Side-chain changes in a minibinder against endolysin

Target, endolysin: MMQISSNGITRLKREEGERLKAYPDSRGIPTIGVGHTGKVDGKPVVSGMTITAEKSSELLKEDLQWVEDAISSLVRVPLNQNQYDALCSLIFNIGKSAFAGSTVLRQLNLKNYQAAADAFLLWKKAGKDPDILLPRRRRERALFLS

Starting binder: MEEEKKELLKQLRELKEELHKVLGDSEEFKDYKKDFEETLEVLEKSEDEDIFKVAKSYIKVSREALKNAKARQ

Predicted structure:
Amino acid sequence: MMQISSNGITRLKREEGERLKAYPDSRGIPTIGVGHTGKVDGKPVVSGMTITAEKSSELLKEDLQWVEDAISSLVRVPLNQNQYDALCSLIFNIGKSAFAGSTVLRQLNLKNYQAAADAFLLWKKAGKDPDILLPRRRRERALFLS
Amino acid sequence: MEEEKKELLKQLRELKEELHKVLGDSEEFKDYKKDFEETLEVLEKSEDEDIFKVAKSYIKVSREALKNAKARQ
């Protein structure tokens, strides 16, 4: 069964940002690592908590399970590791529902890998900024095609 | 840029109509329709050459789809 590679984890940390010391998110929720709000070794995230980069990667890999499940359930064609890692990064950012209805998925399941890669670029808007995610999409597309 | 964008929009719209004529309101066409609409919406609001690349890529696969659909008639 495929899973995100260590290179994929490293790339995703770069895209999302990583903090090894607990911080409150925009709603005040204690957060650590790459957006992790769950428990760390059975203990809730609290102010002053720190983790190693290795622990942060472990938490992210656990938190990616729903992404990997989405790929397993929705993608019906062969993927190499670079394609898989790129999809993980995209899906983590846009969500399962958006991916399920996307041109990326539809082209991918037709084995139109180049068109699927190009369709990443359609997912460039966040909030009122129409292009804020385009640089990230370009990096993900490049990974998919490498 | 403005001229290239107009040409790409024209080609996408023509391919959408051609595929609709061949496939009707079939489930197969519903999927193509979603992709055309998603691509057209983004292209209409963009001046980015990478978005033009997306449009060109989808035009290419759509022409193949149309060819295959006509062959099945």

All structures are predicted, and every binding outcome is inferred from them rather than measured.

1. As a variant of the starting design, the first parent, D50Q with V54L is predicted to be a far weaker binder. In the parent, Asp50 forms a salt bridge with target Arg138, and Val54 rests against target Asp118, Leu121 and Leu122. The variant cannot be placed reliably, so lost charge and added bulk on helix 3 both remain possible causes.

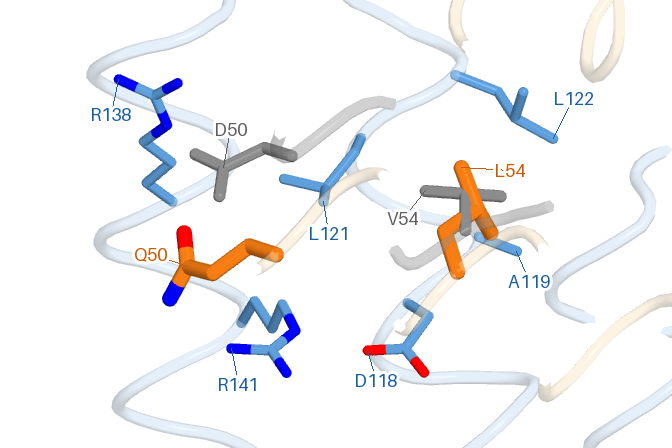
V54L and D50Q, with old side chains in gray, new ones in orange, and target residues including Leu121, Leu122 and Arg138 in blue. Dashes in these pictures mark polar contacts in a single prediction; the text goes by what most predictions agree on, which may be fewer bonds.

2. With K53Y and Y58N in place, predicted binding is worse. Binder Tyr53 removes a positive charge near target Arg141 but only grazes the surface, while the shorter Asn58 loses the contact of Tyr58 with target Gln107. Losing that ring may outweigh any relief of repulsion.

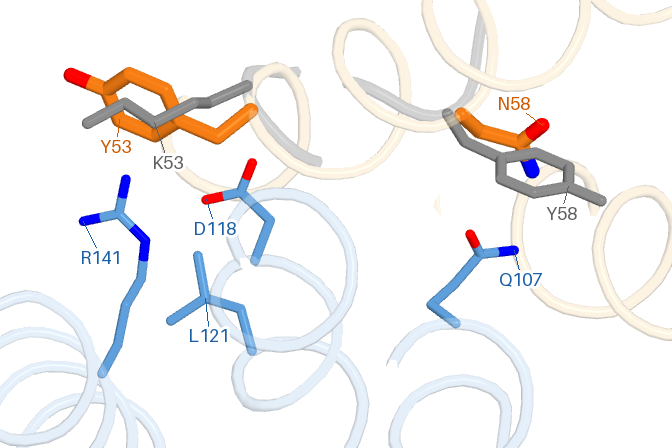
K53Y and Y58N with target Gln107, Asp118, Leu121 and Arg141.

3. The D35H, S57E variant falls far short of the parent in modelled binding. On binder helix 2, His35 keeps the hydrogen bond to target Thr103 but loses the salt bridge to Arg106. Binder Glu57 replaces a hydrogen bond to target Asp118 with a nearby like charge. Both changes plausibly spoil the charge match.

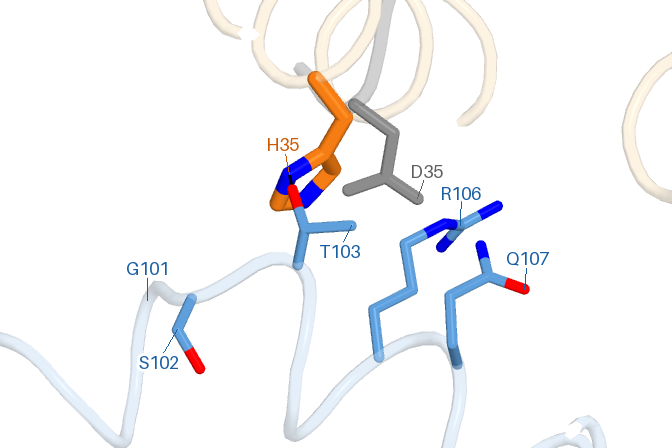
D35H with target Ser102, Thr103 and Arg106.

4. All told, the D48M, D50Q variant is expected to bind far more weakly. Binder Asp48, in a loop, and Asp50 both pair with target Arg138 in the parent. No dependable complex emerges for the variant, perhaps because neither neutral replacement can form a salt bridge.

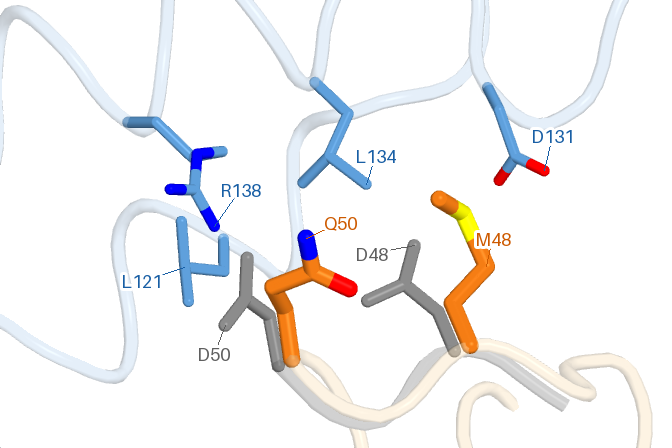
D48M and D50Q with target Leu121, Leu134 and Arg138.

5. The binder bearing M1S and D31Q is predicted to engage the target more tightly than the parent does. Binder residue 1 makes no lasting contact in either form, and Gln31 on helix 2 lies against target Arg106 as Asp31 does. The contacts do not explain the gain. This variant becomes the parent.

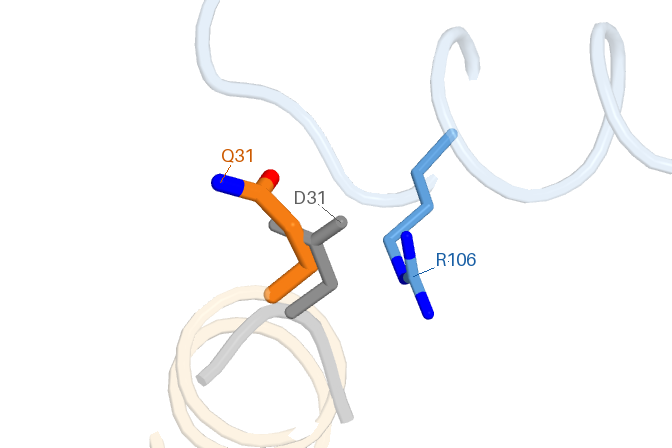
D31Q with target Arg106.

6. The variant with E38Y and S57L is a far weaker binder in the prediction. In the parent, Glu38 hydrogen-bonds to target Thr103 and touches Leu122, while binder Ser57 hydrogen-bonds to target Asp118. Larger, more hydrophobic side chains may disrupt these bonds, although the variant's placement is uncertain.

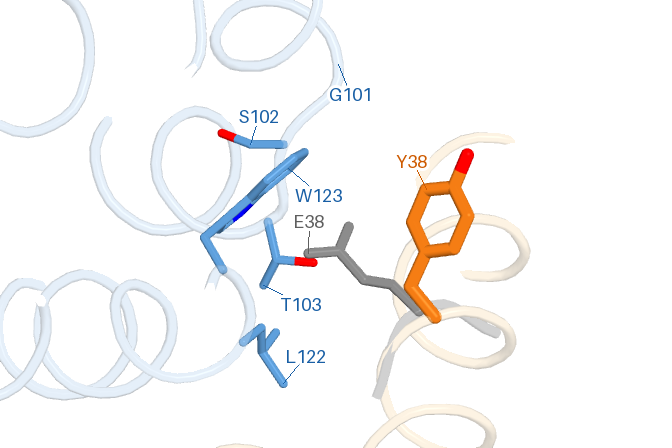
E38Y, overlaid on the parent's pose, with target Thr103, Leu122 and Trp123.

7. With Q31V and D50E in place, computed binding is much worse. The changes shorten a binder side chain beside target Arg106 and lengthen one that meets target Leu121 and Arg138. Charge is conserved, which suggests a problem of shape, but there is no trustworthy complex to confirm it.

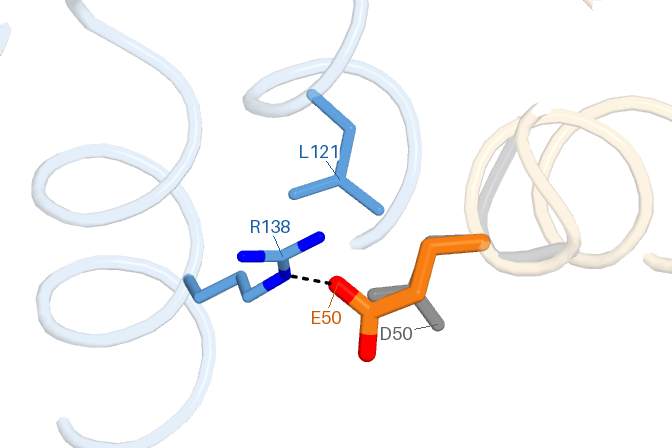
D50E with target Leu121 and Arg138.

8. The D50E, K53R variant greatly underperforms the parent in predicted binding. Binder Glu50 keeps the salt bridge to target Arg138 but leans on that residue instead of Leu121. Binder Arg53, like the lysine it replaces, puts a positive charge near target Arg141. Side-chain geometry appears to matter as well as charge, though neither change is isolated.

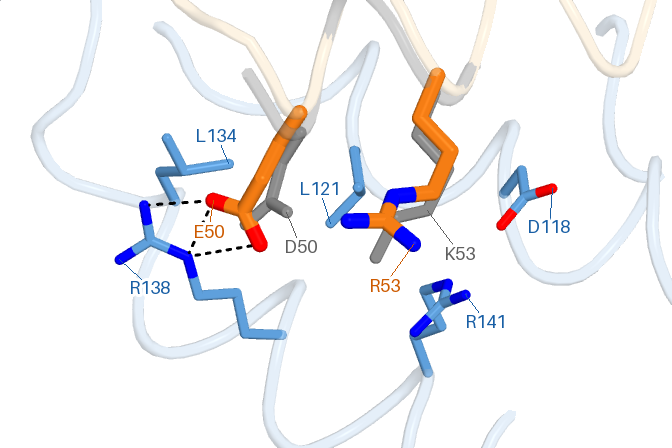
D50E and K53R with target Leu121, Arg138 and Arg141.

9. Overall, the I51Y, S57Y variant is modelled to bind far more weakly. The parent's Ile51 fits against target Leu121 and Lys124, and its Ser57 bonds to target Asp118. Aromatic rings may be too large for one or both sites, but their contacts cannot be assigned with confidence.

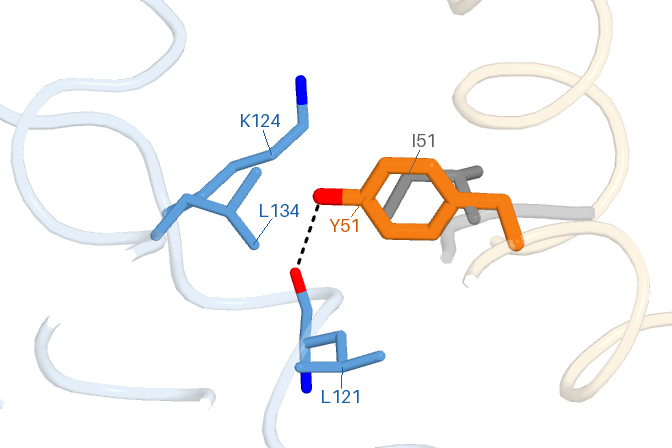
I51Y with target Leu121, Lys124 and Leu134.

10. The binder bearing E38Y and V54I is expected to engage the target much less tightly than the parent does. Binder Glu38 and Val54 both meet target Leu122, from different helices. Enlarging them could crowd this leucine and cost the hydrogen bond to target Thr103, though the variant's binding mode is unresolved.

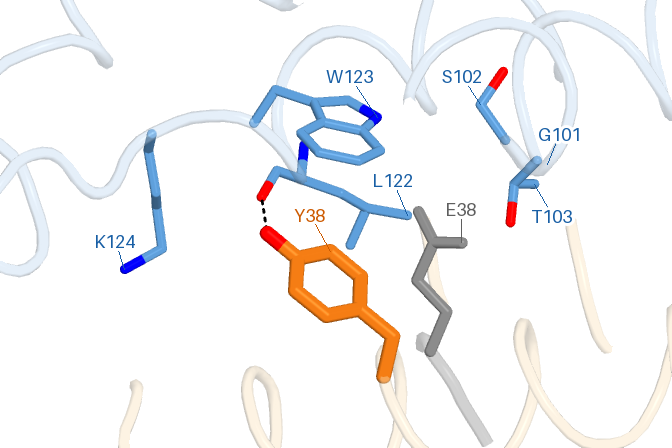
E38Y with target Thr103, Leu122 and Lys124.

11. As a variant of the parent, V54Y with V61T is a far weaker predicted binder. Tyrosine adds considerable bulk where binder Val54 meets target Asp118, Leu121 and Leu122. Threonine adds a hydroxyl where binder Val61 meets target Asn112 and Ala115. Either could disturb packing, and no reliable structure distinguishes them.

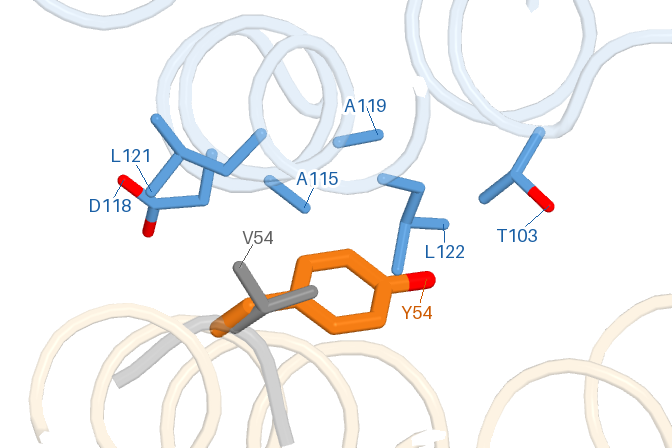
V54Y with target Asp118, Leu121 and Leu122.

12. With D50S and V54L in place, modelled binding is far worse. Binder Ser50 offers target Arg138 a hydrogen bond instead of a salt bridge. Binder Leu54 still reaches target Asp118 and Leu122, but positions 50, 51 and 54 all lose their packing against target Leu121. New hydrogen bonds to target Arg106 and Gly101 apparently do not compensate.

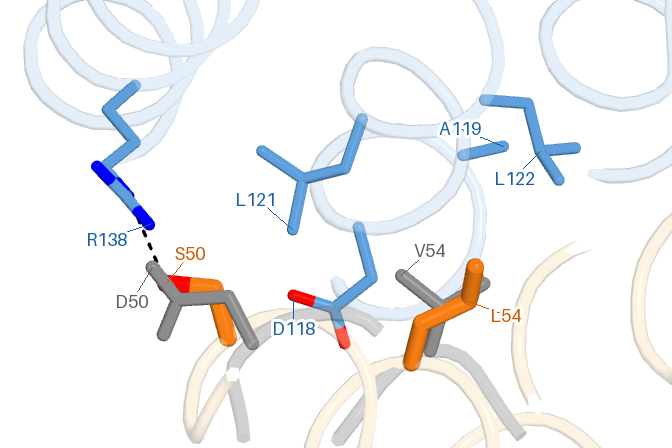
V54L and D50S with target Asp118, Leu121, Leu122 and Arg138.

13. The Q31Y, S57H variant trails the parent by a wide margin in computed binding. Rings replace binder Gln31, beside target Arg106, and binder Ser57, the partner of target Asp118. The complex is uncertain, but the result fits a preference for a small hydrogen-bond donor at position 57.

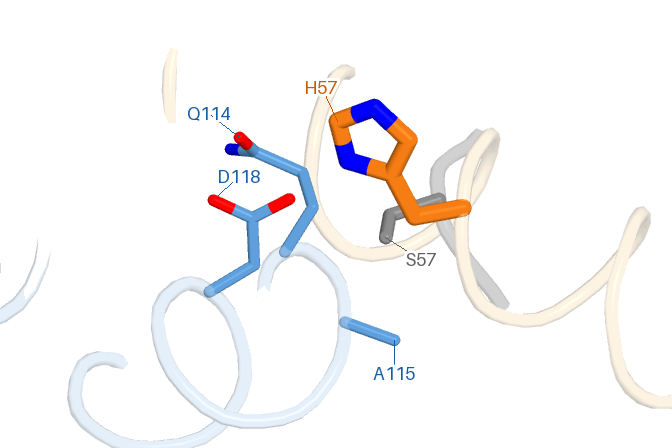
S57H with target Gln114, Ala115 and Asp118.

14. All told, the L40I, K53Q variant is predicted to bind more strongly. Binder Gln53 brushes target Asp118 and removes the like charge near Arg141, which plausibly helps. Binder residue 40, on helix 2, has no persistent target contact before or after, but an indirect contribution cannot be excluded. Both changes are carried forward.

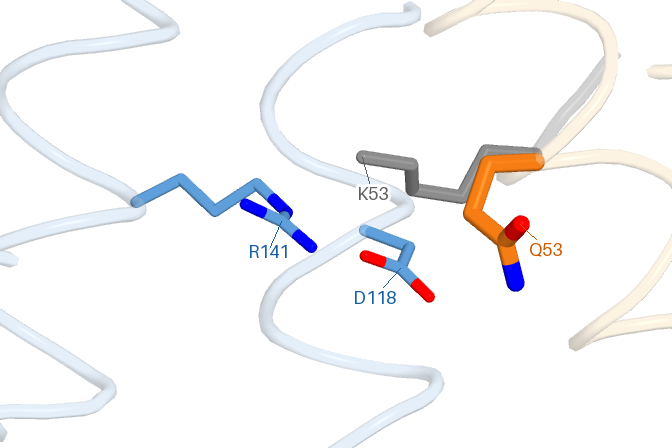
K53Q with target Asp118 and Arg141.

15. The binder bearing Y32A and T39V is expected to engage the target more tightly than the parent does. On binder helix 2, residue 32 still lacks a stable contact, and residue 39 still only skims target Leu122. Nearby, binder Asp35 regains a hydrogen bond to target Gln107 lost in the previous step, and Glu38 gains a salt bridge to target Arg106, while Lys34 loses a bond to the backbone of target Gly101. The benefit may come from a subtle repositioning of the helix. This variant becomes the parent.

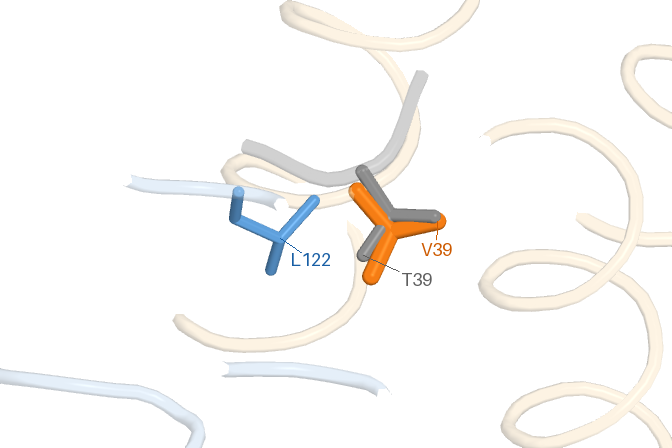
T39V with target Leu122.

16. The variant with V42E and V61G is computed to be a far weaker binder. Binder Glu42 stays against target Leu122 and adds a salt bridge to Lys124. Binder Gly61, however, loses target Ala115 and scarcely reaches Asn112, and some contacts with target Arg106 and Leu121 disappear. Lost packing and glycine's low helix propensity may outweigh the new ion pair.

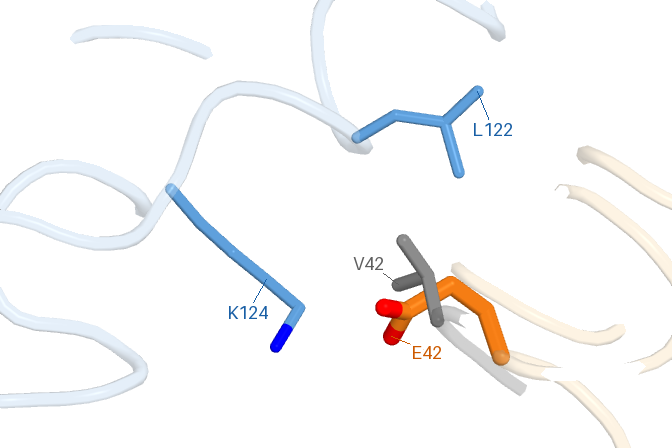
V42E with target Leu122 and Lys124.

17. With K34Y and Y58T in place, predicted binding is much worse. Binder Tyr34 keeps contact with target Arg106 without the lysine's like charge, but Thr58 no longer reaches target Gln107. As with Y58N, loss of the aromatic ring is a plausible cause.

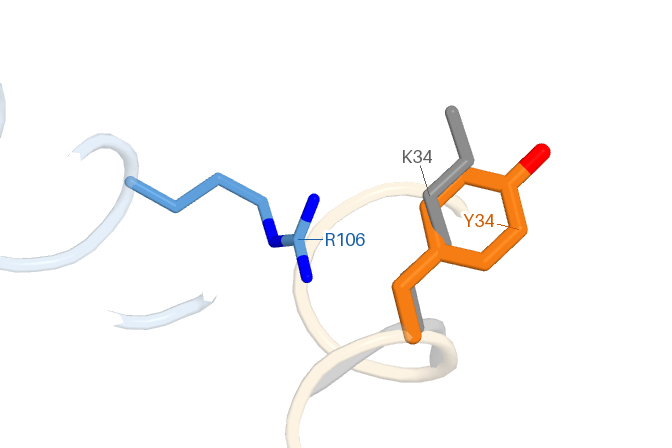
K34Y with target Arg106.

18. The Q31E, K34I variant roughly parallels the parent in modelled binding. Binder Glu31 remains against target Arg106, while Ile34 sheds the like charge and most of its contact there. Any electrostatic gain may be offset by losing the bonds from binder Asp35 to target Gln107 and from binder Glu38 to target Arg106. The parent is retained.

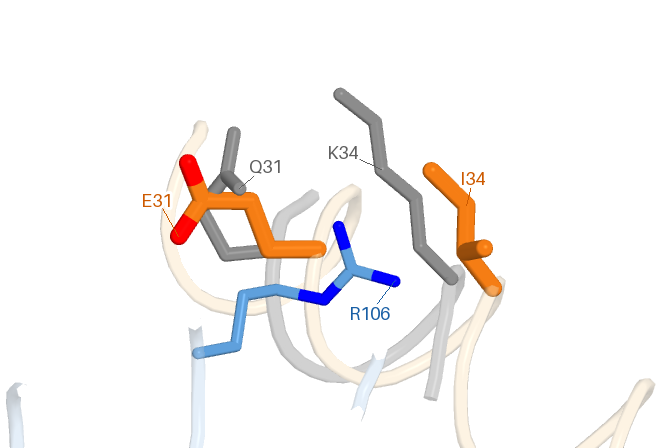
K34I and Q31E with target Arg106.

The best design is variant 15, which carries M1S, D31Q, Y32A, T39V, L40I and K53Q. It is predicted to bind far better than the starting design, and its interface is modelled with confidence.

Final binder: SEEEKKELLKQLRELKEELHKVLGDSEEFKQAKKDFEEVIEVLEKSEDEDIFQVAKSYIKVSREALKNAKARQ

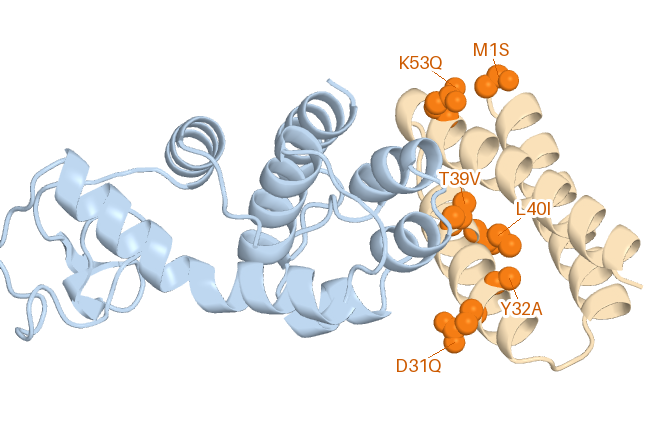
The final complex, with the target in pale blue, the binder in pale orange, and side chains that differ from the start as orange spheres.

Because all changes come in pairs, preferences at single positions are inferences. The predictions favor acidic binder residues facing two target arginines: Asp35 and Glu38 at Arg106, where both also hydrogen-bond to target Thr103, and Asp48 and Asp50 at Arg138. They also favor keeping the aliphatic binder residues Val42, Ile51 and Val54 over target Leu121 and Leu122. Further along helix 3, the preferred set is a small hydroxyl at 57 for target Asp118, an aromatic ring at 58 for target Gln107, and valine at 61 for target Asn112 and Ala115.

The predictions disfavor neutralizing those four acids, lengthening Asp50, enlarging positions 51, 54 or 57, and trimming positions 58 or 61. Predicted gains come with the central residues intact and changes at or beyond the edge of the interface, including neutral glutamines at binder positions 31 and 53.